Redesigning a nanobody against an Acinetobacter NIPSNAP family protein

The target was a NIPSNAP family protein from Acinetobacter: MIYQLRIYTLKSKEAAQTYLKIWEKHVESLSKFNIKTHAVYLDQATECQVIALVSYEDRSDPNEVTKQYMNSSEFHKDMKGFDFSNFINVEEKILIESSFKLSN

The starting nanobody, numbered sequentially rather than by an antibody scheme, was: QVQLVESGGGLVRTGGSLRLSCAASGSDLSFLIFKWYRQAPGLQREWIATIAPDGRTDYASSVEGRFTGSRENEETVYLYLNNLEPEDTAVYYCEVLDFAEAAFYWGQGTQVTVSS

Backbone model:
């Protein structure tokens, strides 16, 4: 799995809450493109950042798969009515998975 | 990767108008969010307008009603500057947020100078 952290900075707490709710739809729609969602958070300090941990299949190109998803009807339905001018910034980090096992 | 070319700056008298343009080029230009900023001498860079992928616009209160953003297509936007005042003198920058790649790019800026 290729893991990616995505950080979306929104112009207001209200915009961030709306986008966080949209991520409930994204979890299912992303899975149709073999993108797995592991966690979605709202940052506590500002409440203006939505933070998502996703993964892609090995040997895939995350940028190319994400563009295919964003051109899909599934993405457009999820984002229907959301004003993209709410996005101040989008950041990402491709992650190397650790070899140790997490304890329960 | 996205490359940006701004144009349309220049010298204009108070009350005049200019049209700035920002053209993006590169591979796969889907879902670009265009933003306009300006920076006057000795001041911090100020956001002035956002043009969403669907053409919706948002403006800073300092320019609302005088400046109008429009989207020609997925790759090109304009900013119409009307009723210009000496306080509008600044370098105007285009920023593009590539939503899919989670990256942003800046143009080199275009100078707008408003004379009295």
């Amino acid at each position: 799995m290729i893991y990616q952290l995505r950080i979306y900075t929104l112009k207001s707490k209200e915009a961030a809450q709306t986008y966080l709710k949209i991520w409930e739809k994204h979890v299912e729609s992303l899975s149709k493109f073999n993108i797995k969602t592991h966690a979605v958070y709202l940052d506590q300090a500002t409440e203006c950042q939505v933070i998502a941990l996703v993964s892609y299949e090995d040997r895939s190109d995350p940028n190319e798969v994400t563009k295919q998803y964003m051109n899909s009807s599934e993405f457009h339905k999820d984002m229907k009515g959301f004003d993209f001018s709410n996005f101040i910034n989008v950041e990402e980090k491709i992650l190397i998975e650790s070899s140790f096992k997490l304890s329960n | 990767q996205v490359q940006l070319v701004e144009s349309g700056g220049g010298l204009v008298r108070t009350g005049g108008s200019l049209r700035l343009s920002c053209a993006a080029s590169g591979s796969d230009l889907s879902f670009l969010i265009f933003k306009w900023y300006r920076q006057a001498p000795g001041l911090q860079r100020e956001w002035i307008a956002t043009i969403a992928p669907d053409g919706r616009t948002d403006y800073a209160s300092s320019v609302e009603g005088r400046f109008t953003g429009s989207r020609e297509n997925e790759e090109t936007v304009y900013l119409y500057l009307n009723n210009l005042e000496p306080e509008d003198t600044a370098v105007y920058y285009c920023e593009v947020l590539d939503f899919a790649e989670a990256a942003f790019y800046w143009g080199q800026g275009t100078q707008v100078t408003v004379s009295s």

All structures and binding effects described here were computed, not measured in a laboratory.

1. Pro53Phe in CDR2 and Phe99Leu in CDR3 together gave a better predicted binder, and both were kept. Phe53 lay against target Phe84, as proline had, but offered a broader aromatic face. Leu99 retained the backbone hydrogen bond to target Arg6 and touched target Tyr8, Met70, Phe84, Phe87 and Val90, though no longer Phe75. This round alone could not separate the two effects.

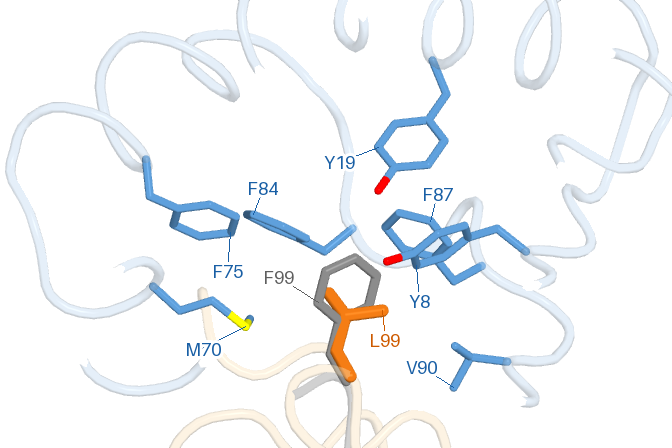
Phe99Leu near target Tyr8, Met70, Phe84 and Phe87, with the old side chain gray, the new one orange and target residues blue. Dashes in these pictures mark polar contacts in a single prediction; the discussion ignores those that don't recur across predictions.

2. Phe104Arg in CDR3 ranked higher than the best design so far and was carried forward. Both side chains rested against target Asn89, so the contacts did not explain the gain. Arginine may simply have suited this polar neighbor better.

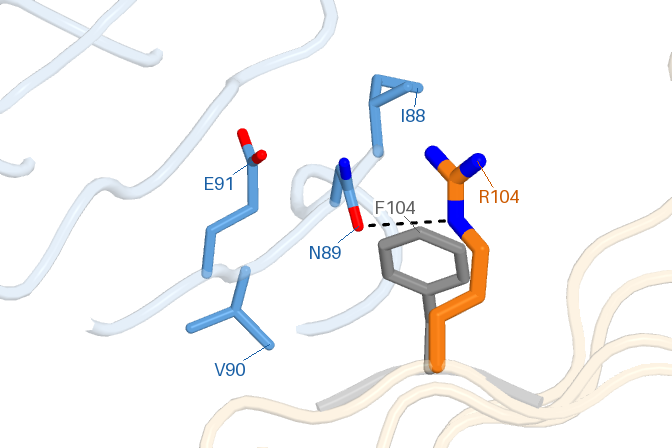
Phe104Arg beside target Asn89 and Glu91.

3. Phe53Leu in CDR2 with Ala102Ser in CDR3 was predicted to bind far worse and was dropped. Phe53 had touched target Phe84, and Ala102 the target strand from Val90 to Glu92. The variant could not be placed reliably on the target, leaving the cause unresolved.

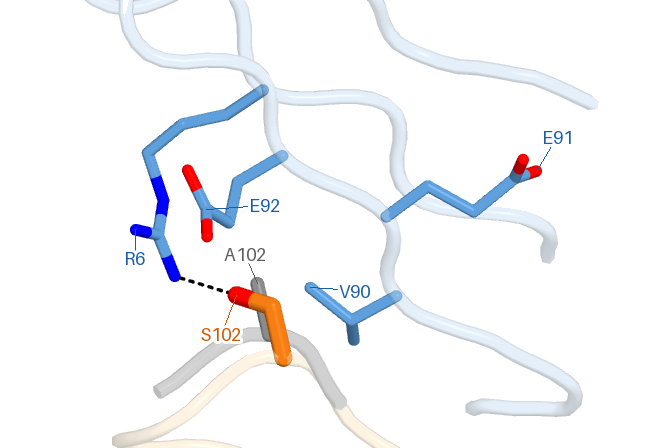
Ala102Ser with target Val90, Glu91 and Glu92.

4. Leu99Phe, a reversal in CDR3, left predicted binding about the same, so leucine stayed. Both hydrophobic side chains reached the same target residues. This suggested that the gain in round 1 had come mainly from Pro53Phe.

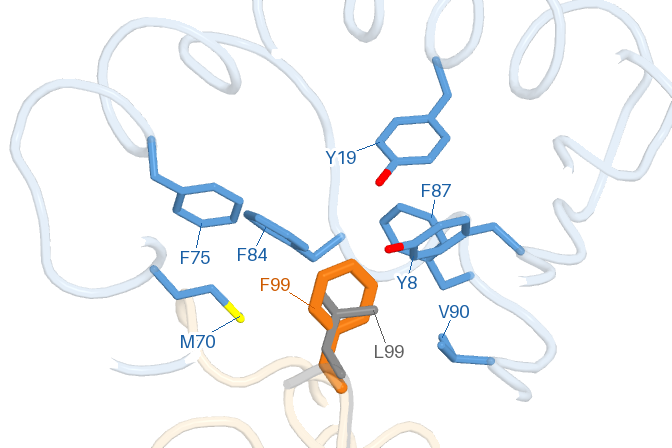
Leu99Phe among target Tyr8, Met70, Phe84 and Phe87.

5. Asp54Thr in CDR2 ranked lower and was discarded. Threonine touched target Phe84 as aspartate had, and binder Arg56 even gained a salt bridge to target Asp83. The contacts did not account for the decline.

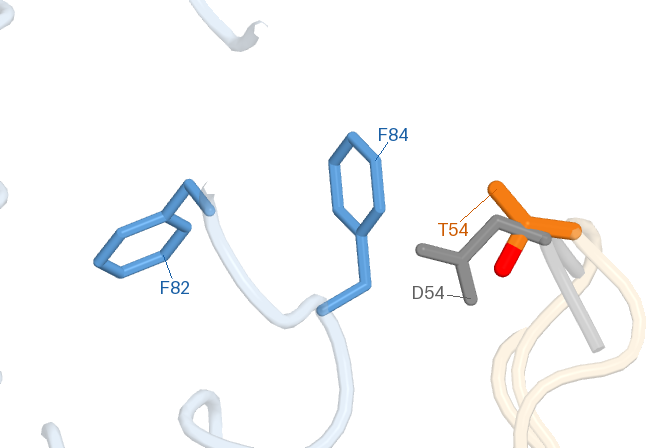
Asp54Thr near target Phe82 and Phe84.

6. Asp58Val in CDR2 was predicted to weaken binding and was not kept. Aspartate had formed a salt bridge with target Lys11, whereas valine only grazed target Asp83 and Ser85. The likely cost was losing a charge pair with little packing in return.

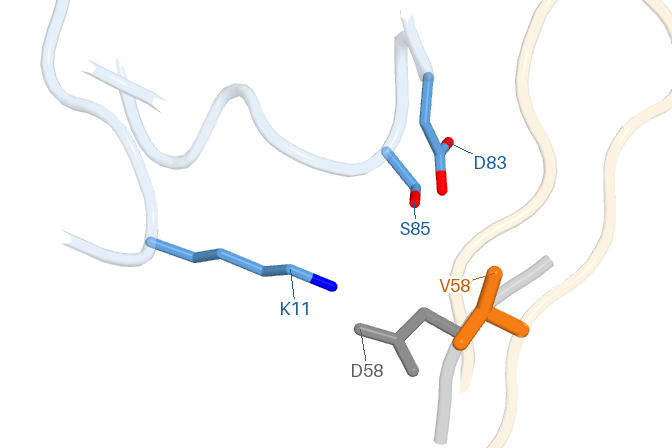
Asp58Val with target Lys11, Asp83 and Ser85.

7. With Ala100Ile and Ala103Lys in CDR3, the modelled interface improved, and both were adopted. The larger Ile100 kept alanine's contacts with target Arg6, Lys67 and Met70 and extended along the helix to Asn63 and Thr66. Ala103 had hardly reached the target, but Lys103 formed a salt bridge with target Glu92, whose backbone also gained a hydrogen bond to that of binder Ala102. Either substitution, or both, could have helped.

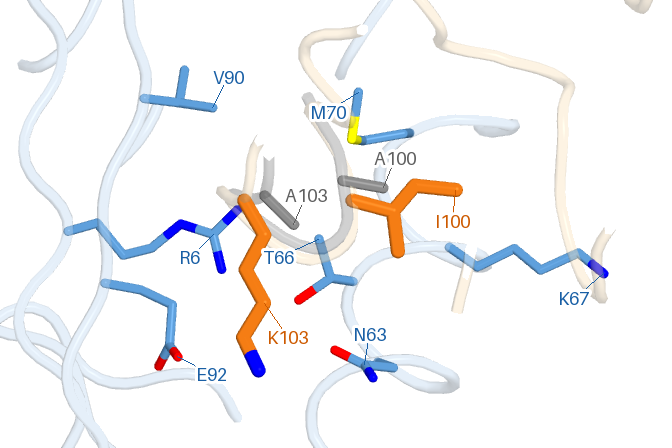
Ala100Ile and Ala103Lys with target Asn63, Thr66, Lys67, Met70 and Glu92.

8. Leu99Tyr and Glu101Leu in CDR3 made a poorer predicted binder and were set aside. Tyr99 added contacts with target Tyr8 and Phe75 and a hydrogen bond to target Tyr19, while Leu101 settled against target Asn63, which glutamate had only brushed. However, binder Ile33 and Asp54 lost touch with target Phe84. Those losses, or the cost of burying a hydroxyl, may have outweighed the additions.

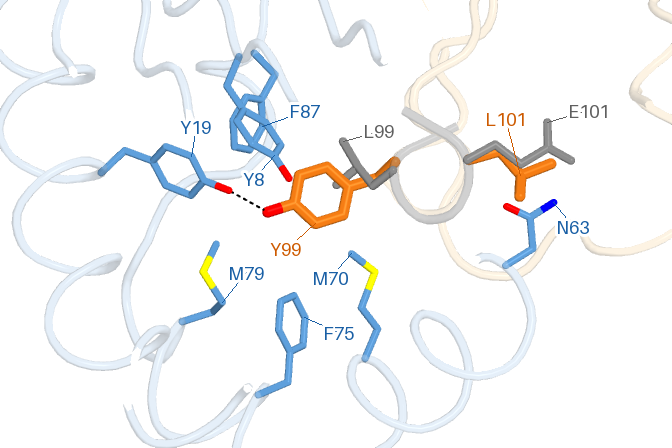
Leu99Tyr and Glu101Leu with target Tyr8, Tyr19, Asn63 and Phe75.

9. Phe31Ser and Ile33Leu in CDR1 ranked far lower and were rejected. Phe31 had covered target Met70 and Asn71, while the small serine made no lasting contact. Leu33 met target Phe84 and Phe87 as isoleucine had. Losing the ring was a plausible cause, although it was not tested alone and CDR3 also lost contacts with target Glu92.

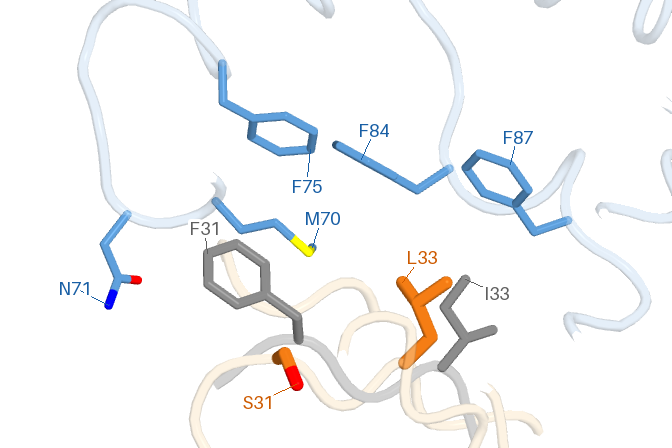
Phe31Ser and Ile33Leu with target Met70, Asn71, Phe84 and Phe87.

10. Arg56Ser in CDR2 and Leu99Phe in CDR3 were predicted to strengthen binding, and both were retained. Ser56 gave up arginine's salt bridge to target Asp83 but hydrogen-bonded to target Ser85 and to the backbone of Phe84 and Ser85. Binder Asp54 also gained a hydrogen bond to that backbone, so a short side chain may have let the loop fit more closely. Phe99 reached target Tyr8 and Val90, which leucine had lost in round 7. Although neutral in round 4, it could therefore have contributed here.

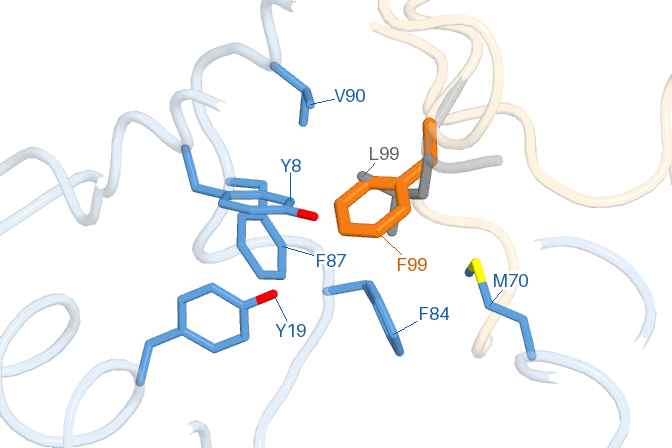
Leu99Phe surrounded by target Tyr8, Met70, Phe87 and Val90.

11. Phe53Tyr and Asp58Lys in CDR2 produced a far poorer predicted binder and were dropped. Tyr53 still touched target Phe84. Lys58 lay against target Asp83 and Ser85, but the salt bridge to target Lys11 was gone. Together with round 6, this pointed to a preference for an acid at binder position 58, though the tyrosine may have shared the blame.

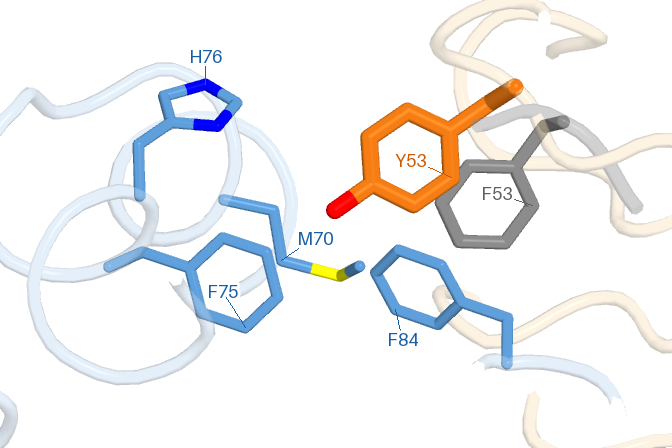
Phe53Tyr near target Phe75, His76 and Phe84.

12. With Asp28Gly in CDR1 and Ala52Phe in CDR2, the modelled interface deteriorated sharply, and neither was kept. Glycine removed the salt bridge to target Lys67. Phe52 reached target Ser85 as well as Phe84, but binder Thr50 lost its contact with the former and binder Asp54 its hydrogen bond to the latter. Both the missing charge and crowding by the ring were possible causes.

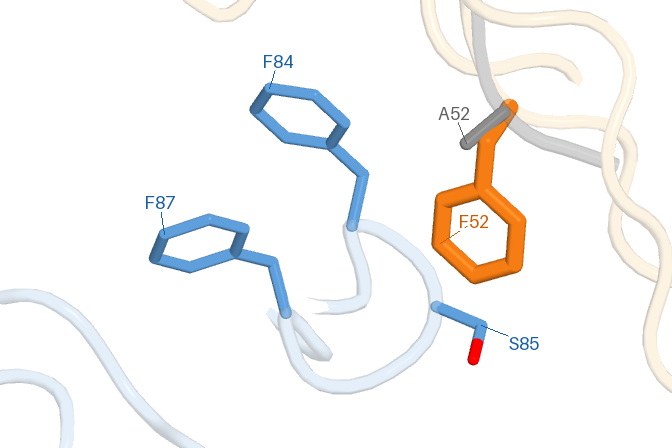
Ala52Phe beside target Phe84, Ser85 and Phe87.

13. Ser30Asp in CDR1 with Phe53Glu in CDR2 was predicted to bind far worse and was discarded. Binder residue 30 remained at the fringe near target Lys67. Glu53 lost phenylalanine's contact with target Phe84, and binder Ser56 lost hydrogen bonds nearby. A carboxylate was probably a poor partner for that aromatic surface, although its effect was not isolated.

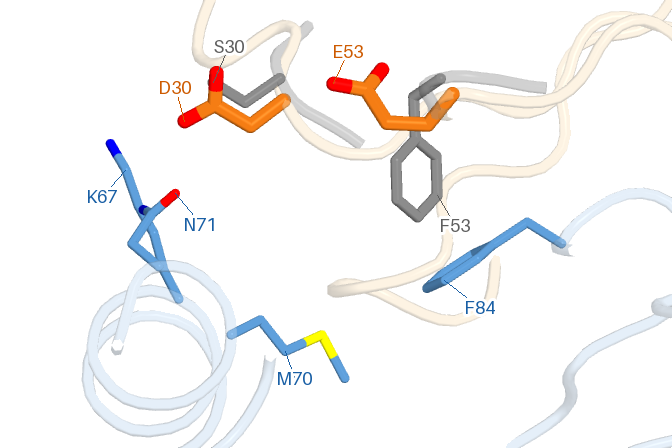
Ser30Asp and Phe53Glu with target Lys67, Asn71 and Phe84.

14. Ser30Gly and Phe31Tyr in CDR1 ranked about level with the best design so far, which stayed unchanged. Glycine gave up only a glancing contact with target Lys67. Tyr31 kept a ring against target Met70 and hydrogen-bonded to its backbone and to target Asn71. These bonds may only have repaid the cost of taking the hydroxyl out of water.

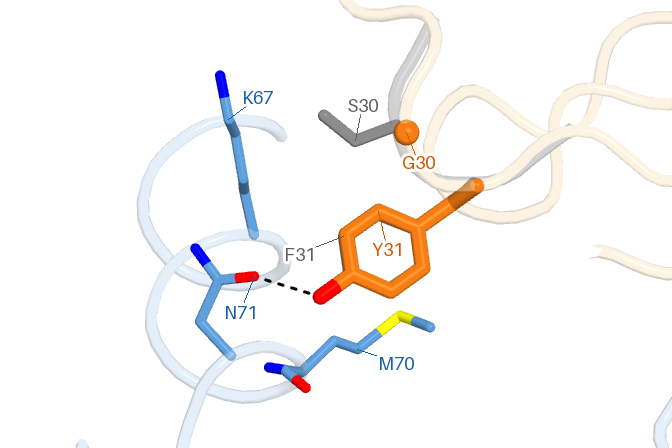
Ser30Gly and Phe31Tyr along target Lys67, Met70 and Asn71.

15. Phe99Val and Ile100Glu in CDR3 were predicted to weaken binding greatly and were rejected. Both backbone hydrogen bonds to target Arg6 survived, but Val99 touched only target Met70, losing Tyr8, Phe84, Phe87 and Val90. Glu100 lost target Asn63 and formed no salt bridge with target Lys67. An underfilled pocket and a charge beside methionine may both have hurt.

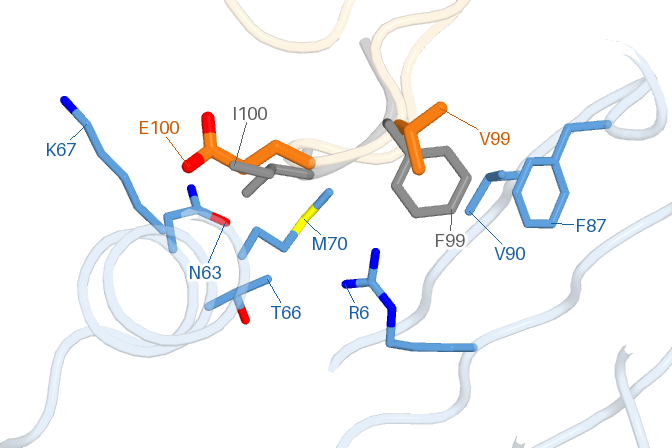
Phe99Val and Ile100Glu with target Arg6, Lys67, Met70 and Phe87.

16. Leu97Tyr in CDR3 ranked far lower, so leucine remained. Leucine had lain against target Asn89 and Val90, whereas tyrosine met Ile88 and Asn89. The larger, more rigid side chain probably fitted this strand poorly, though the small shift in contacts did not fully explain so large a loss.

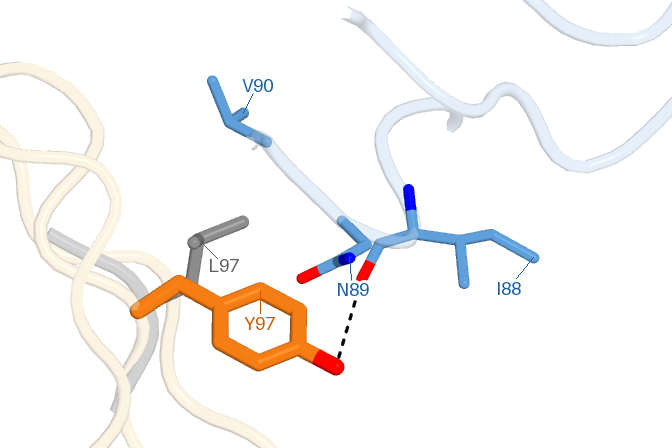
Leu97Tyr against target Ile88, Asn89 and Val90.

17. Asp54Gly in CDR2 and Ile100Asp in CDR3 gave a far poorer predicted binder and were not adopted. Gly54 lost both the packing and the hydrogen bond with target Phe84, and binder Ser56 lost its bonds to the target backbone. Asp100 kept target Arg6 and Met70 but no longer reached Asn63, Thr66 or Lys67. A looser CDR2 and reduced coverage of the helix were both plausible causes.

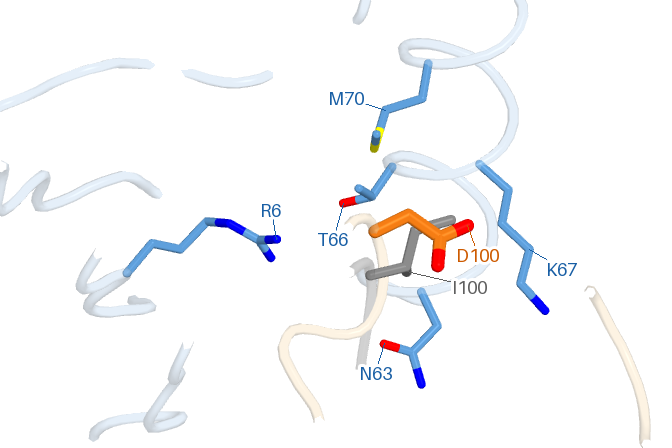
Ile100Asp with target Arg6, Asn63, Thr66, Lys67 and Met70.

The best design overall came from round 10 and ranked far higher than the start, with a confidently predicted interface. It carried Pro53Phe, Arg56Ser, Ala100Ile, Ala103Lys and Phe104Arg, while position 99 had returned to phenylalanine.

Its sequence was: QVQLVESGGGLVRTGGSLRLSCAASGSDLSFLIFKWYRQAPGLQREWIATIAFDGSTDYASSVEGRFTGSRENEETVYLYLNNLEPEDTAVYYCEVLDFIEAKRYWGQGTQVTVSS

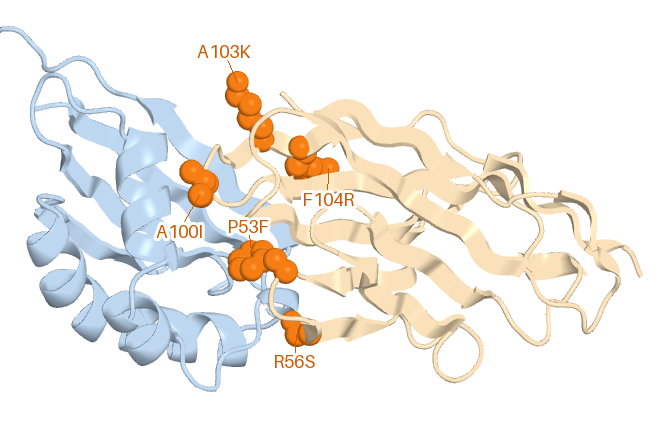
The whole complex, with the target pale blue, the binder pale orange and side chains that differ from the start as orange spheres.

Against this target, the predictions favored a hydrophobic center. Binder position 99 took phenylalanine or leucine among target Met70, Phe84 and Phe87, flanked by binder Ile100 on the helix and Leu97 on the strand. Designs also fared best with an aromatic ring at binder position 31 against target Met70, and with binder Phe53 against target Phe84.

Around that center, the predictions favored matched polar groups: binder Asp58 facing target Lys11, and binder Asp54 and Ser56 along target Phe84 and Ser85. The best design also paired binder Asp28 with target Lys67 and binder Lys35 with the backbone of target Phe87 and Ile88, and had alanines at 52 and 102 and basic residues at 103 and 104.

Single substitutions argued against threonine at binder position 54, valine at 58 and tyrosine at 97. Paired substitutions cautioned, less directly, against acids at 53 or 100, small side chains at 31 or 99, bulk at 52 and a positive charge at 58.